# Substitutions in a minibinder against an excisionase

The target is an excisionase from Eubacteriales, possibly a single domain of it.

Target sequence: MTDKERVPLWEKYTLSINEAAQYFNIGEKKIRTLIEQDKDREYSMTNGSMVKIKRKMFEHFLDNTSSI

Starting minibinder: GYYDDNEIYYVEIEIVKDENGNLTYTVYLLDKDGNSLYGVVFDDADDIDEIIRKLSPISEETSGYEDPYLTLYTFKITSAKKFFKIIDEFLNQ

Co-folded model of the target and the binder:
Amino acid sequence: MTDKERVPLWEKYTLSINEAAQYFNIGEKKIRTLIEQDKDREYSMTNGSMVKIKRKMFEHFLDNTSSI
Amino acid sequence: GYYDDNEIYYVEIEIVKDENGNLTYTVYLLDKDGNSLYGVVFDDADDIDEIIRKLSPISEETSGYEDPYLTLYTFKITSAKKFFKIIDEFLNQ
């Protein structure tokens, strides 16, 4: 039997800018600035025309950063 | 931006590989700005293939990840109603 379950949207592995702002309590403008600073694509990515935040990688980035 | 009156939706498929090598497929409906409106988990790739076929996407799939544990595909559709009808068929079986 296939287990088809509904997923709470905040448990996504990749987040839009708006979703990341809500999840991390960081302003959207700051998120965009952090994406621009992410030259090595450590915590951000592009999928087509959409820019996404990789939730777990951004958590890791925040854990190792004293200020943003 | 927010003045776009186009009824564009995207379907995003997140394919995640866990510690044991098992694949989980999450199908999201996104609005025009990429915000998730709905999501549902599948564990059978054949179900994903059938959903994609029934949705009849109007754009190419894209993959934007380098991570061996995450694959992301996104394609465009023109009907949120069609999306929910198809998903409900799988959830009510």

All structures and binding effects described here come from computation, not from measurement.

## The binder's first strands and adjoining loop

Is the G34->S variant predicted to bind the target more strongly than the starting design?

Result: No, it appears comparable. Binder G34, in a loop, hydrogen-bonds to target K52 through its backbone. Serine also bonds to K52 and rests against target M50, while the binder shifts on the target. The added contact brings no evident gain, and the starting design remains the current lead.

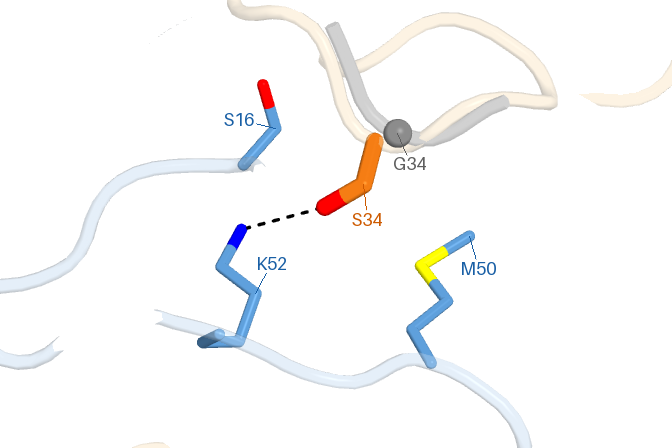
G34->S beside target S16, M50 and K52, with the old side chain in gray, the new one in orange and target residues in blue. The close-ups each come from a single predicted structure, whose polar contacts are dashed; the text goes by what most predictions agree on, which may be fewer bonds.

Hypothetically, would E14->H + S36->G + V40->P make this binder worse at binding the target, or better?

Result: Worse, by prediction, and the variant has no reliable placement on the target. In the current lead, binder E14 reaches from the first strand to hydrogen-bond with target Y13 and T14. Binder S36, in the loop, bonds to target K12 and E19, while V40 only grazes the target. Glycine removes a bonding hydroxyl and proline can disrupt a strand, but the substitutions cannot be judged separately. None is kept.

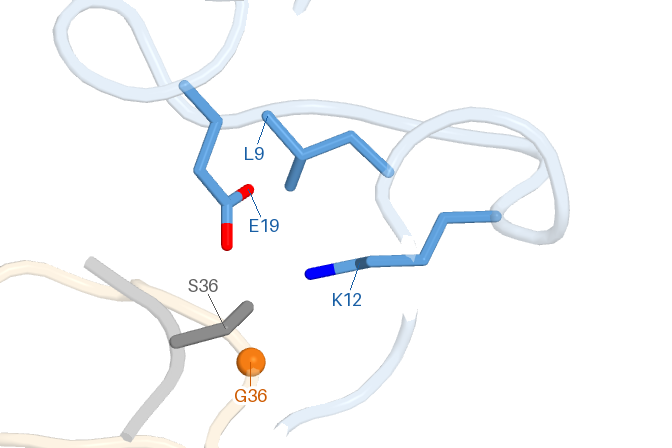
S36->G with target L9, K12 and E19.

True or false: the L30->Y + F42->W + D43->E variant is expected to bind less tightly than the current lead.

Result: True, it is predicted to bind far less tightly, with no dependable pose. Binder L30, on the second strand, lies against target M50, and F42, on the third, against target K4. Binder D43, in a loop, hardly reaches the target. Larger rings may crowd these sites, though no single cause can be identified. The current lead stays.

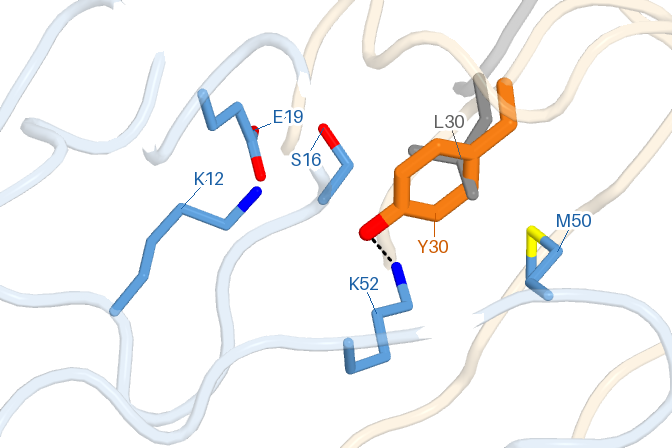
L30->Y with target K12, S16, E19, M50 and K52.

Is the E12->R variant predicted to bind more strongly?

Result: No, it appears to bind more weakly, and its position is uncertain. Binder E12, on the first strand, forms a salt bridge with target K52. Arginine reverses the charge, probably turning attraction into repulsion, so glutamate is retained.

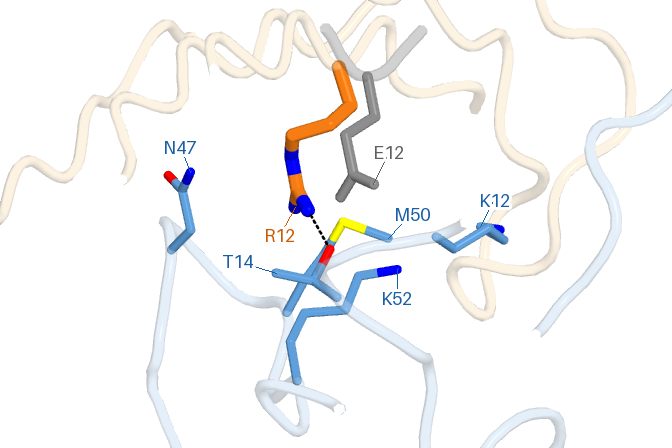
E12->R with target K12, T14, N47, M50 and K52.

Would L37->E be expected to make binding worse or better?

Result: Better, according to the model. Binder L37, on the third strand, only brushes target L9, and the glutamate makes no lasting contact. Hydrogen bonds from binder E14 to target Y13 and from binder G34 to target K52 are even lost. An acid may suit this lysine-rich target in a general way, but the contacts do not explain the gain. This variant becomes the current lead.

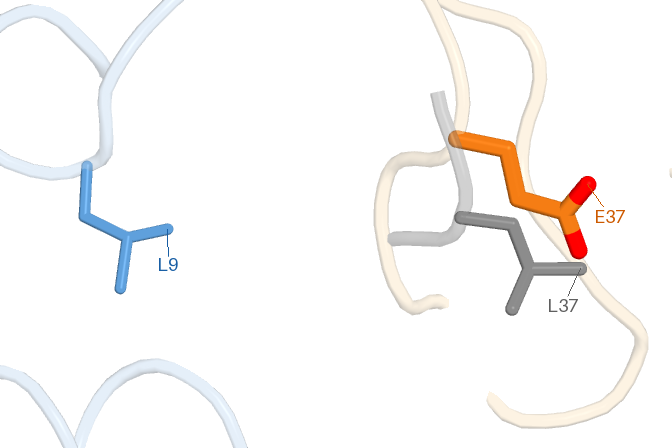
L37->E with target L9.

True or false: adding N35->D is predicted to loosen binding relative to the current lead.

Result: True, the computed binding is weaker. Binder N35, in the loop, hydrogen-bonds to target S16. Aspartate keeps that bond and touches target N18, but brings a negative charge near target E19. The binder also shifts: its E37 gains a salt bridge with target R6, while its S63, G64 and Y65 lose contacts with target N47 and M45. Repulsion in this particular pose, or the rearrangement, may be responsible. The substitution is set aside.

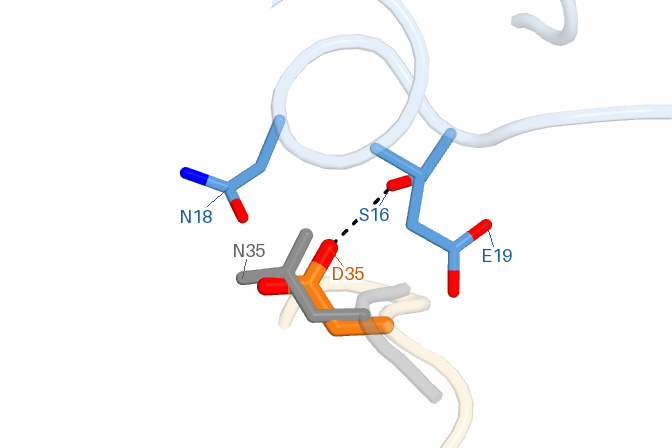
N35->D with target S16, N18 and E19.

## Around target Y13, T14 and M50

Is the L70->M variant predicted to bind more strongly?

Result: No, it appears to bind far more weakly, and no trustworthy pose emerges. Binder L70, on the fifth strand, nestles against target Y13 and T14. Methionine is also hydrophobic but is longer and more flexible, which suggests that shape matters here. Leucine stays.

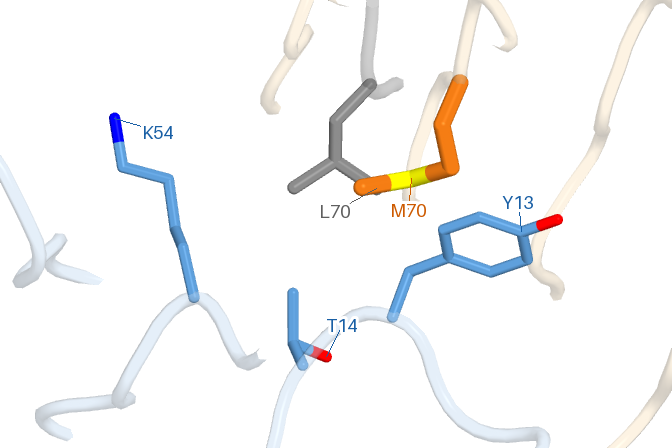
L70->M with target Y13, T14 and K54.

Hypothetically, would Y28->K + Y65->E + T74->S weaken binding or strengthen it?

Result: It is predicted to weaken binding greatly, leaving the placement unresolved. Binder Y28, on the second strand, covers target V7 and K12. Binder Y65, on the fourth, lies over target M45 and N47 and hydrogen-bonds to K54, while binder T74 bonds to N47. Trading broad aromatic surfaces for charged side chains is a plausible cause, though untested on its own. The variant is dropped.

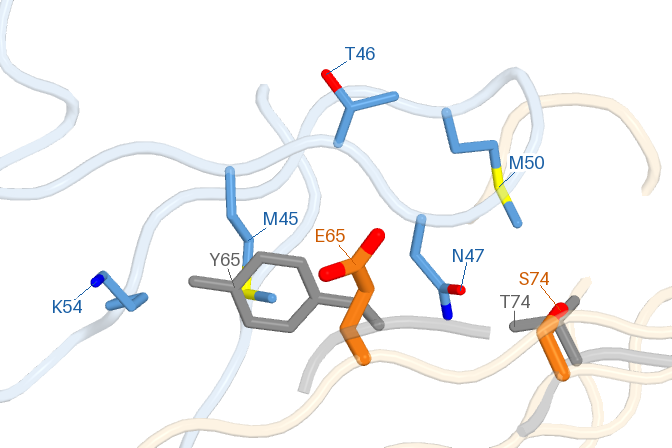
Y65->E and T74->S with target M45, T46, N47, M50 and K54.

True or false: G34->S, now made alongside E37, is expected to bind less tightly than the current lead.

Result: True, it is predicted to bind less tightly. In this background binder G34 only skims the target. Serine again meets target M50, as does binder T74, but it lacks the bond to target K52 that it made earlier. That difference might explain why a previously neutral substitution now carries a cost. Glycine is kept.

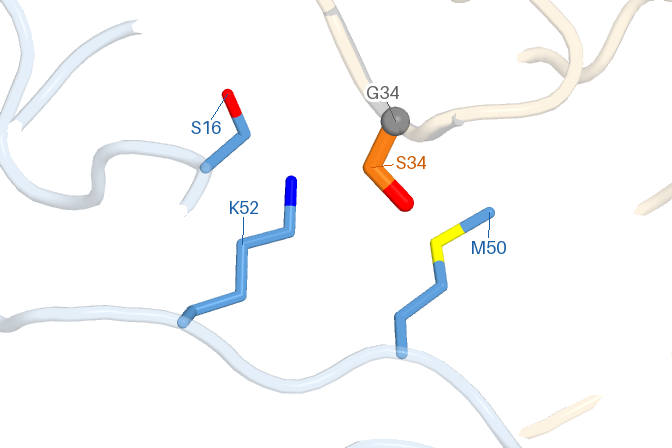
G34->S with target S16, M50 and K52.

Is the E14->I variant predicted to bind more strongly?

Result: No, it appears to bind much more weakly. Binder E14 leans on target Y13 and hydrogen-bonds to both the backbone and side chain of T14. Isoleucine cannot make these bonds and scarcely reaches T14, and binder L70 loses touch with that residue too. The site seems to need a side chain that accepts hydrogen bonds, so glutamate remains.

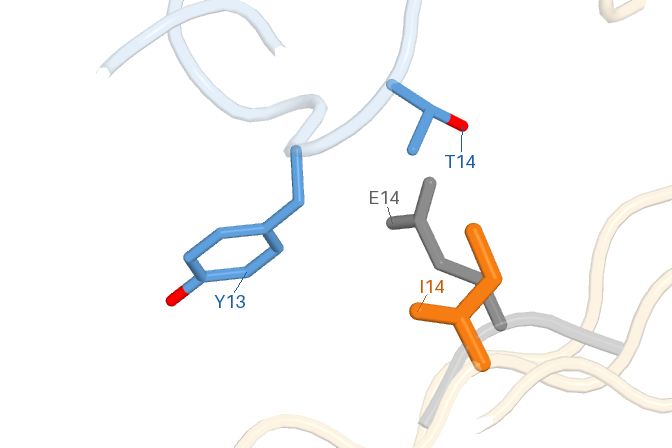
E14->I with target Y13 and T14.

## The binder's second helix and sheet

Would L91->I be expected to make the binder worse or better?

Result: Much worse, in the prediction. Binder L91, in the second helix, touches target K4, whereas isoleucine has no persistent contact. Farther away, binder S63, G64 and Y65 lose their hold on target N47 and M45, although binder S59 and E14 gain hydrogen bonds. Isoleucine branches next to the backbone and suits helices less well than leucine, so the effect may be indirect. It is not adopted.

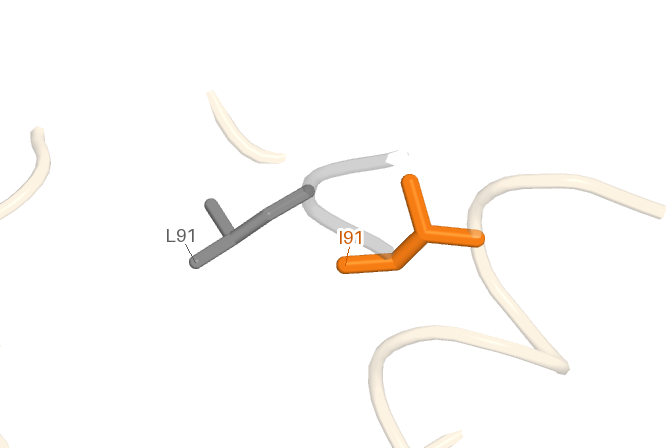
L91->I, with the old binder laid onto the new pose and no target residue near enough to draw.

True or false: the E14->R + V40->E + S63->Q variant is predicted to bind less tightly than the current lead.

Result: True, the expected binding is far weaker, and the model cannot place the variant with confidence. The substitutions affect binder E14's bonds to target T14, binder V40's contact with target K4 and binder S63's bond to target N47. The setback fits the other replacements of E14, but the accompanying changes could contribute. The current lead is unchanged.

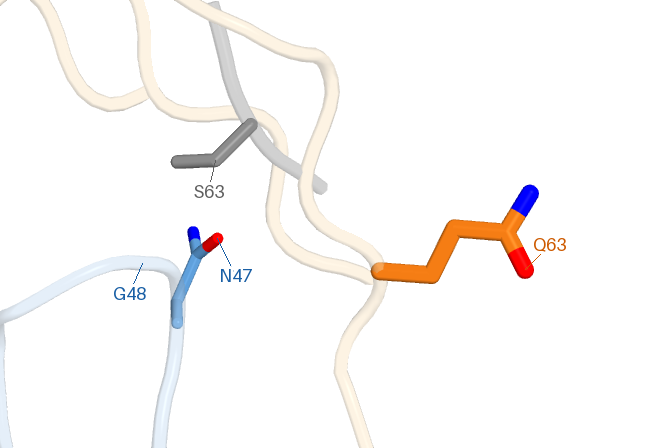
S63->Q with target N47 and G48, the variant laid onto the earlier design's pose.

Is the L70->I variant predicted to bind more strongly?

Result: No, it appears to bind more weakly. Isoleucine keeps leucine's contact with target T14 but exchanges Y13 for M45 and K54. Binder E12 and S59 gain bonds to target N47, while binder S63 and G64 lose theirs and Y65 leaves target M45. As with methionine, hydrophobicity alone seems insufficient to reproduce the fit of leucine, which is retained.

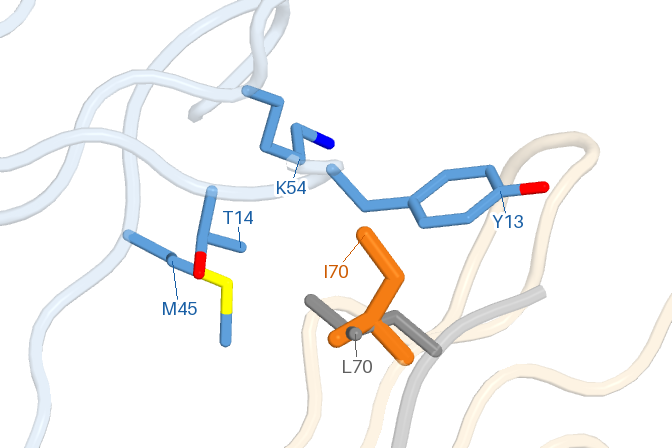
L70->I with target Y13, T14, M45 and K54.

Hypothetically, would D43->Q hurt binding or help it?

Result: It is predicted to hurt considerably. Neither side chain at this binder loop position stays in contact with the target, so local contacts offer no explanation. The binder moves, gaining interactions through G34, S36 and E37, but its Y10 leaves target M50 and its S63 and G64 release target N47. Aspartate stays.

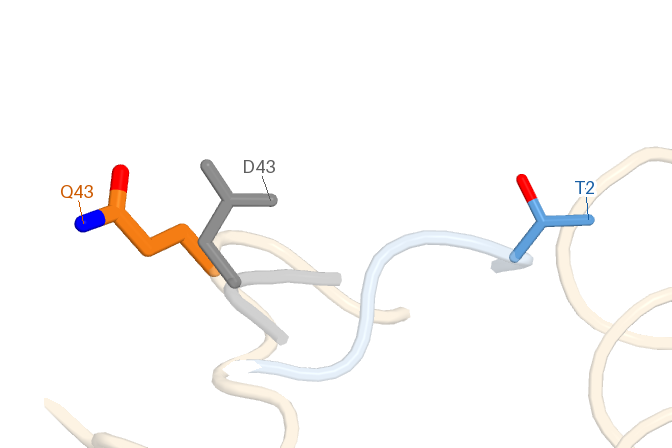
D43->Q with target T2.

## Around target N47 and the interface margins

True or false: the G64->K variant is expected to bind less tightly than the current lead.

Result: False; it is predicted to bind more tightly. On the binder's fourth strand, glycine and lysine both hydrogen-bond to target N47 through the backbone. The pose adjusts: binder E14 regains its bond to target Y13, G34 bonds to target S16, N35 switches from target S16 to Q22, and L30 leaves target M50. Lysine makes no new contact itself, so it may help by stiffening a strand that glycine left flexible. This variant becomes the current lead.

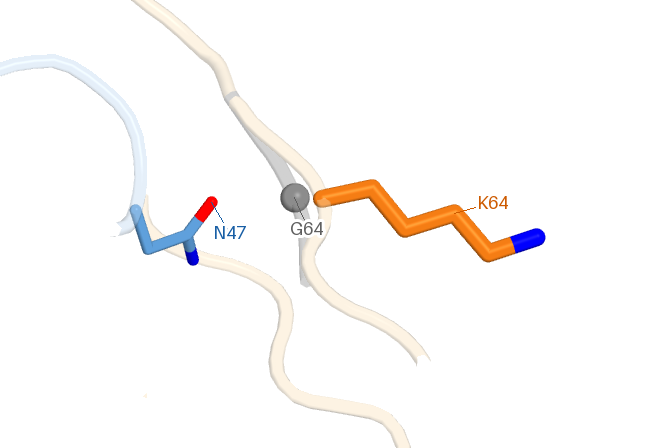
G64->K with target N47.

Is the T26->H variant predicted to bind more strongly?

Result: No, it appears comparable. Binder T26, on the second strand, has no consistent target contact in the current lead, and histidine just grazes target E11. Binder L70 loses its contact with target M45 at no clear cost. Position 26 seems peripheral, and threonine is kept.

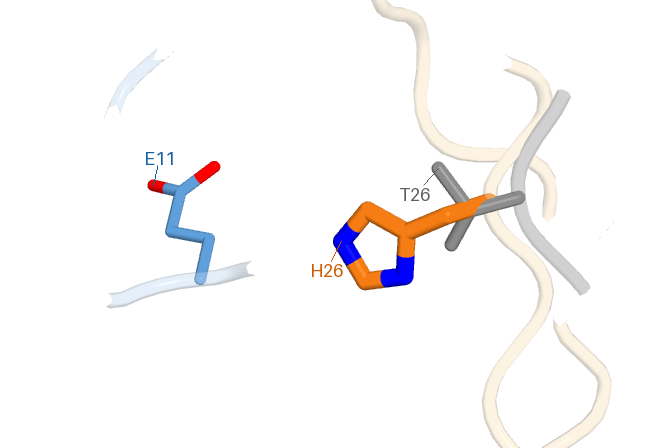
T26->H with target E11.

Would N35->D + T62->I + L72->H be expected to make binding worse or better?

Result: Better, by prediction. Binder L72, on the fifth strand, rests on target N47 and bonds to it through the backbone. Histidine preserves this, adds hydrogen bonds to target T14 and N47, and fits against T14 and M45. Its ring can both pack and hydrogen-bond, which suits this partly polar patch. Binder D35 trades asparagine's bond to target Q22 for bonds to S16 and N18, though it still sits near E19. Position 62 stays clear of the target with either residue.

Elsewhere, binder E12 gains a bond to target T14 and L30 returns to target M50, while binder Y65 and T74 lose bonds to target N47. H72 is a plausible contributor, particularly since D35 alone was unfavorable in an earlier background, but no variant isolates it. All three substitutions enter the current lead.

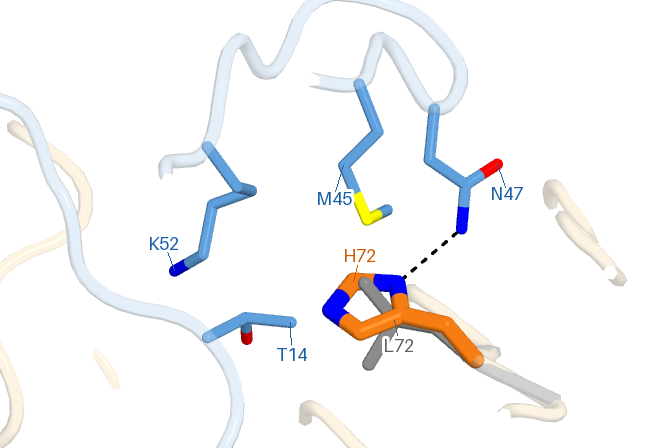
L72->H with target T14, M45, N47 and K52.

True or false: the Y38->F + D67->G + L70->D variant is predicted to bind less tightly than the current lead.

Result: True, and by a large computed margin. Binder position 38 is barely in contact with either ring. Glycine removes binder D67's salt bridge with target K54. Binder D70 forms its own bridge to K54 and still touches target Y13, but gives up leucine's contact with M45. Binder E12 also loses its links to target K12 and T14, and binder E14 its bond to Y13. Moving the acid apparently fails to compensate, although the individual effects are unknown. The variant is discarded.

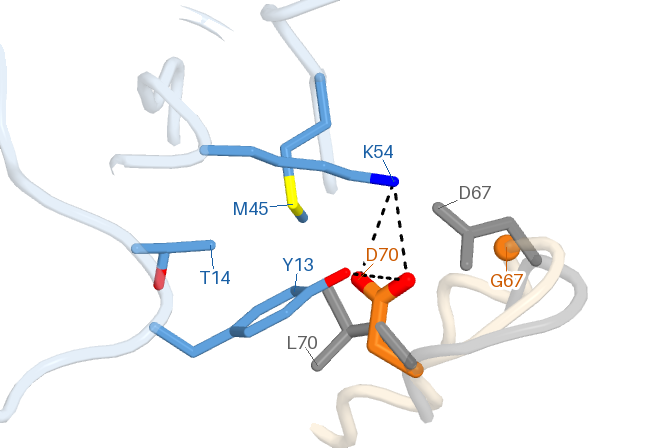
L70->D and D67->G with target Y13, T14, M45 and K54.

Is the I8->D variant predicted to bind more strongly?

Result: No, it appears comparable. Neither isoleucine nor aspartate in this binder loop makes lasting contact with the target, which probably explains the tolerance. The current lead keeps isoleucine.

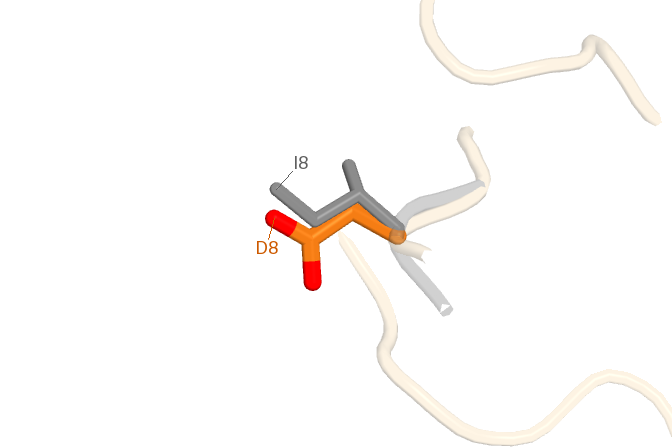
I8->D, with no target residue close enough to be drawn.

## The interface as a whole

The best design carries N35->D + L37->E + T62->I + G64->K + L72->H. It is predicted to bind far better than the starting design, with a confidently modelled interface.

Final sequence: GYYDDNEIYYVEIEIVKDENGNLTYTVYLLDKDGDSEYGVVFDDADDIDEIIRKLSPISEEISKYEDPYLTHYTFKITSAKKFFKIIDEFLNQ

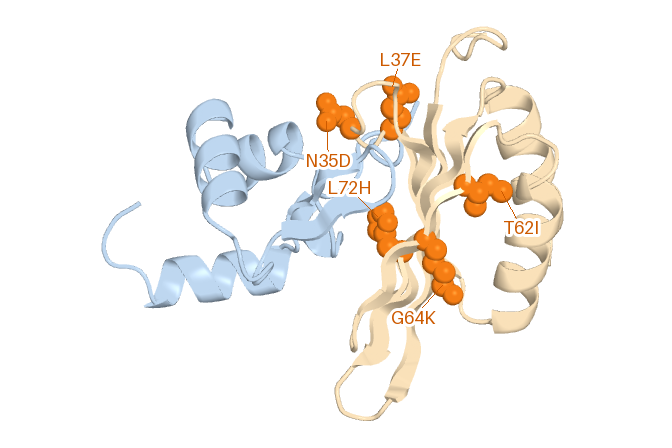
The whole final complex, with the target in pale blue, the binder in pale orange and side chains that differ from the start as orange spheres.

The predictions favor acids at binder positions 12 and 14. E12 pairs with target K12 and K52, and E14 hydrogen-bonds to target Y13 and T14. Binder D67 supplies another acid opposite target K54. In the binder's loop, small polar residues meet polar partners: S36 bonds to target K12 and E19, and D35 to S16 and N18, although the value of D35 is uncertain.

Hydrophobic and aromatic side chains cover the neighboring surface. Binder Y10 and L30 meet target M50, V16 meets Y13, and Y28 meets V7 and K12. At binder position 70, against target Y13 and M45, leucine is preferred even over similar residues. Around target N47, the models favor backbone hydrogen bonds from binder S63 and K64, with lysine preferred to glycine at 64. The favored design also places the rings of binder Y65 and H72 against target M45 and N47.

The predictions argue against reversing the charge at binder position 12, removing the hydrogen-bonding group at 14, or reshaping L70. Binder positions 8 and 26 tolerate the substitutions tried, but having little contact does not make a position safe. D43->Q and L91->I are both costly in the models, and both come with the loss of the fourth strand's hydrogen bonds to target N47.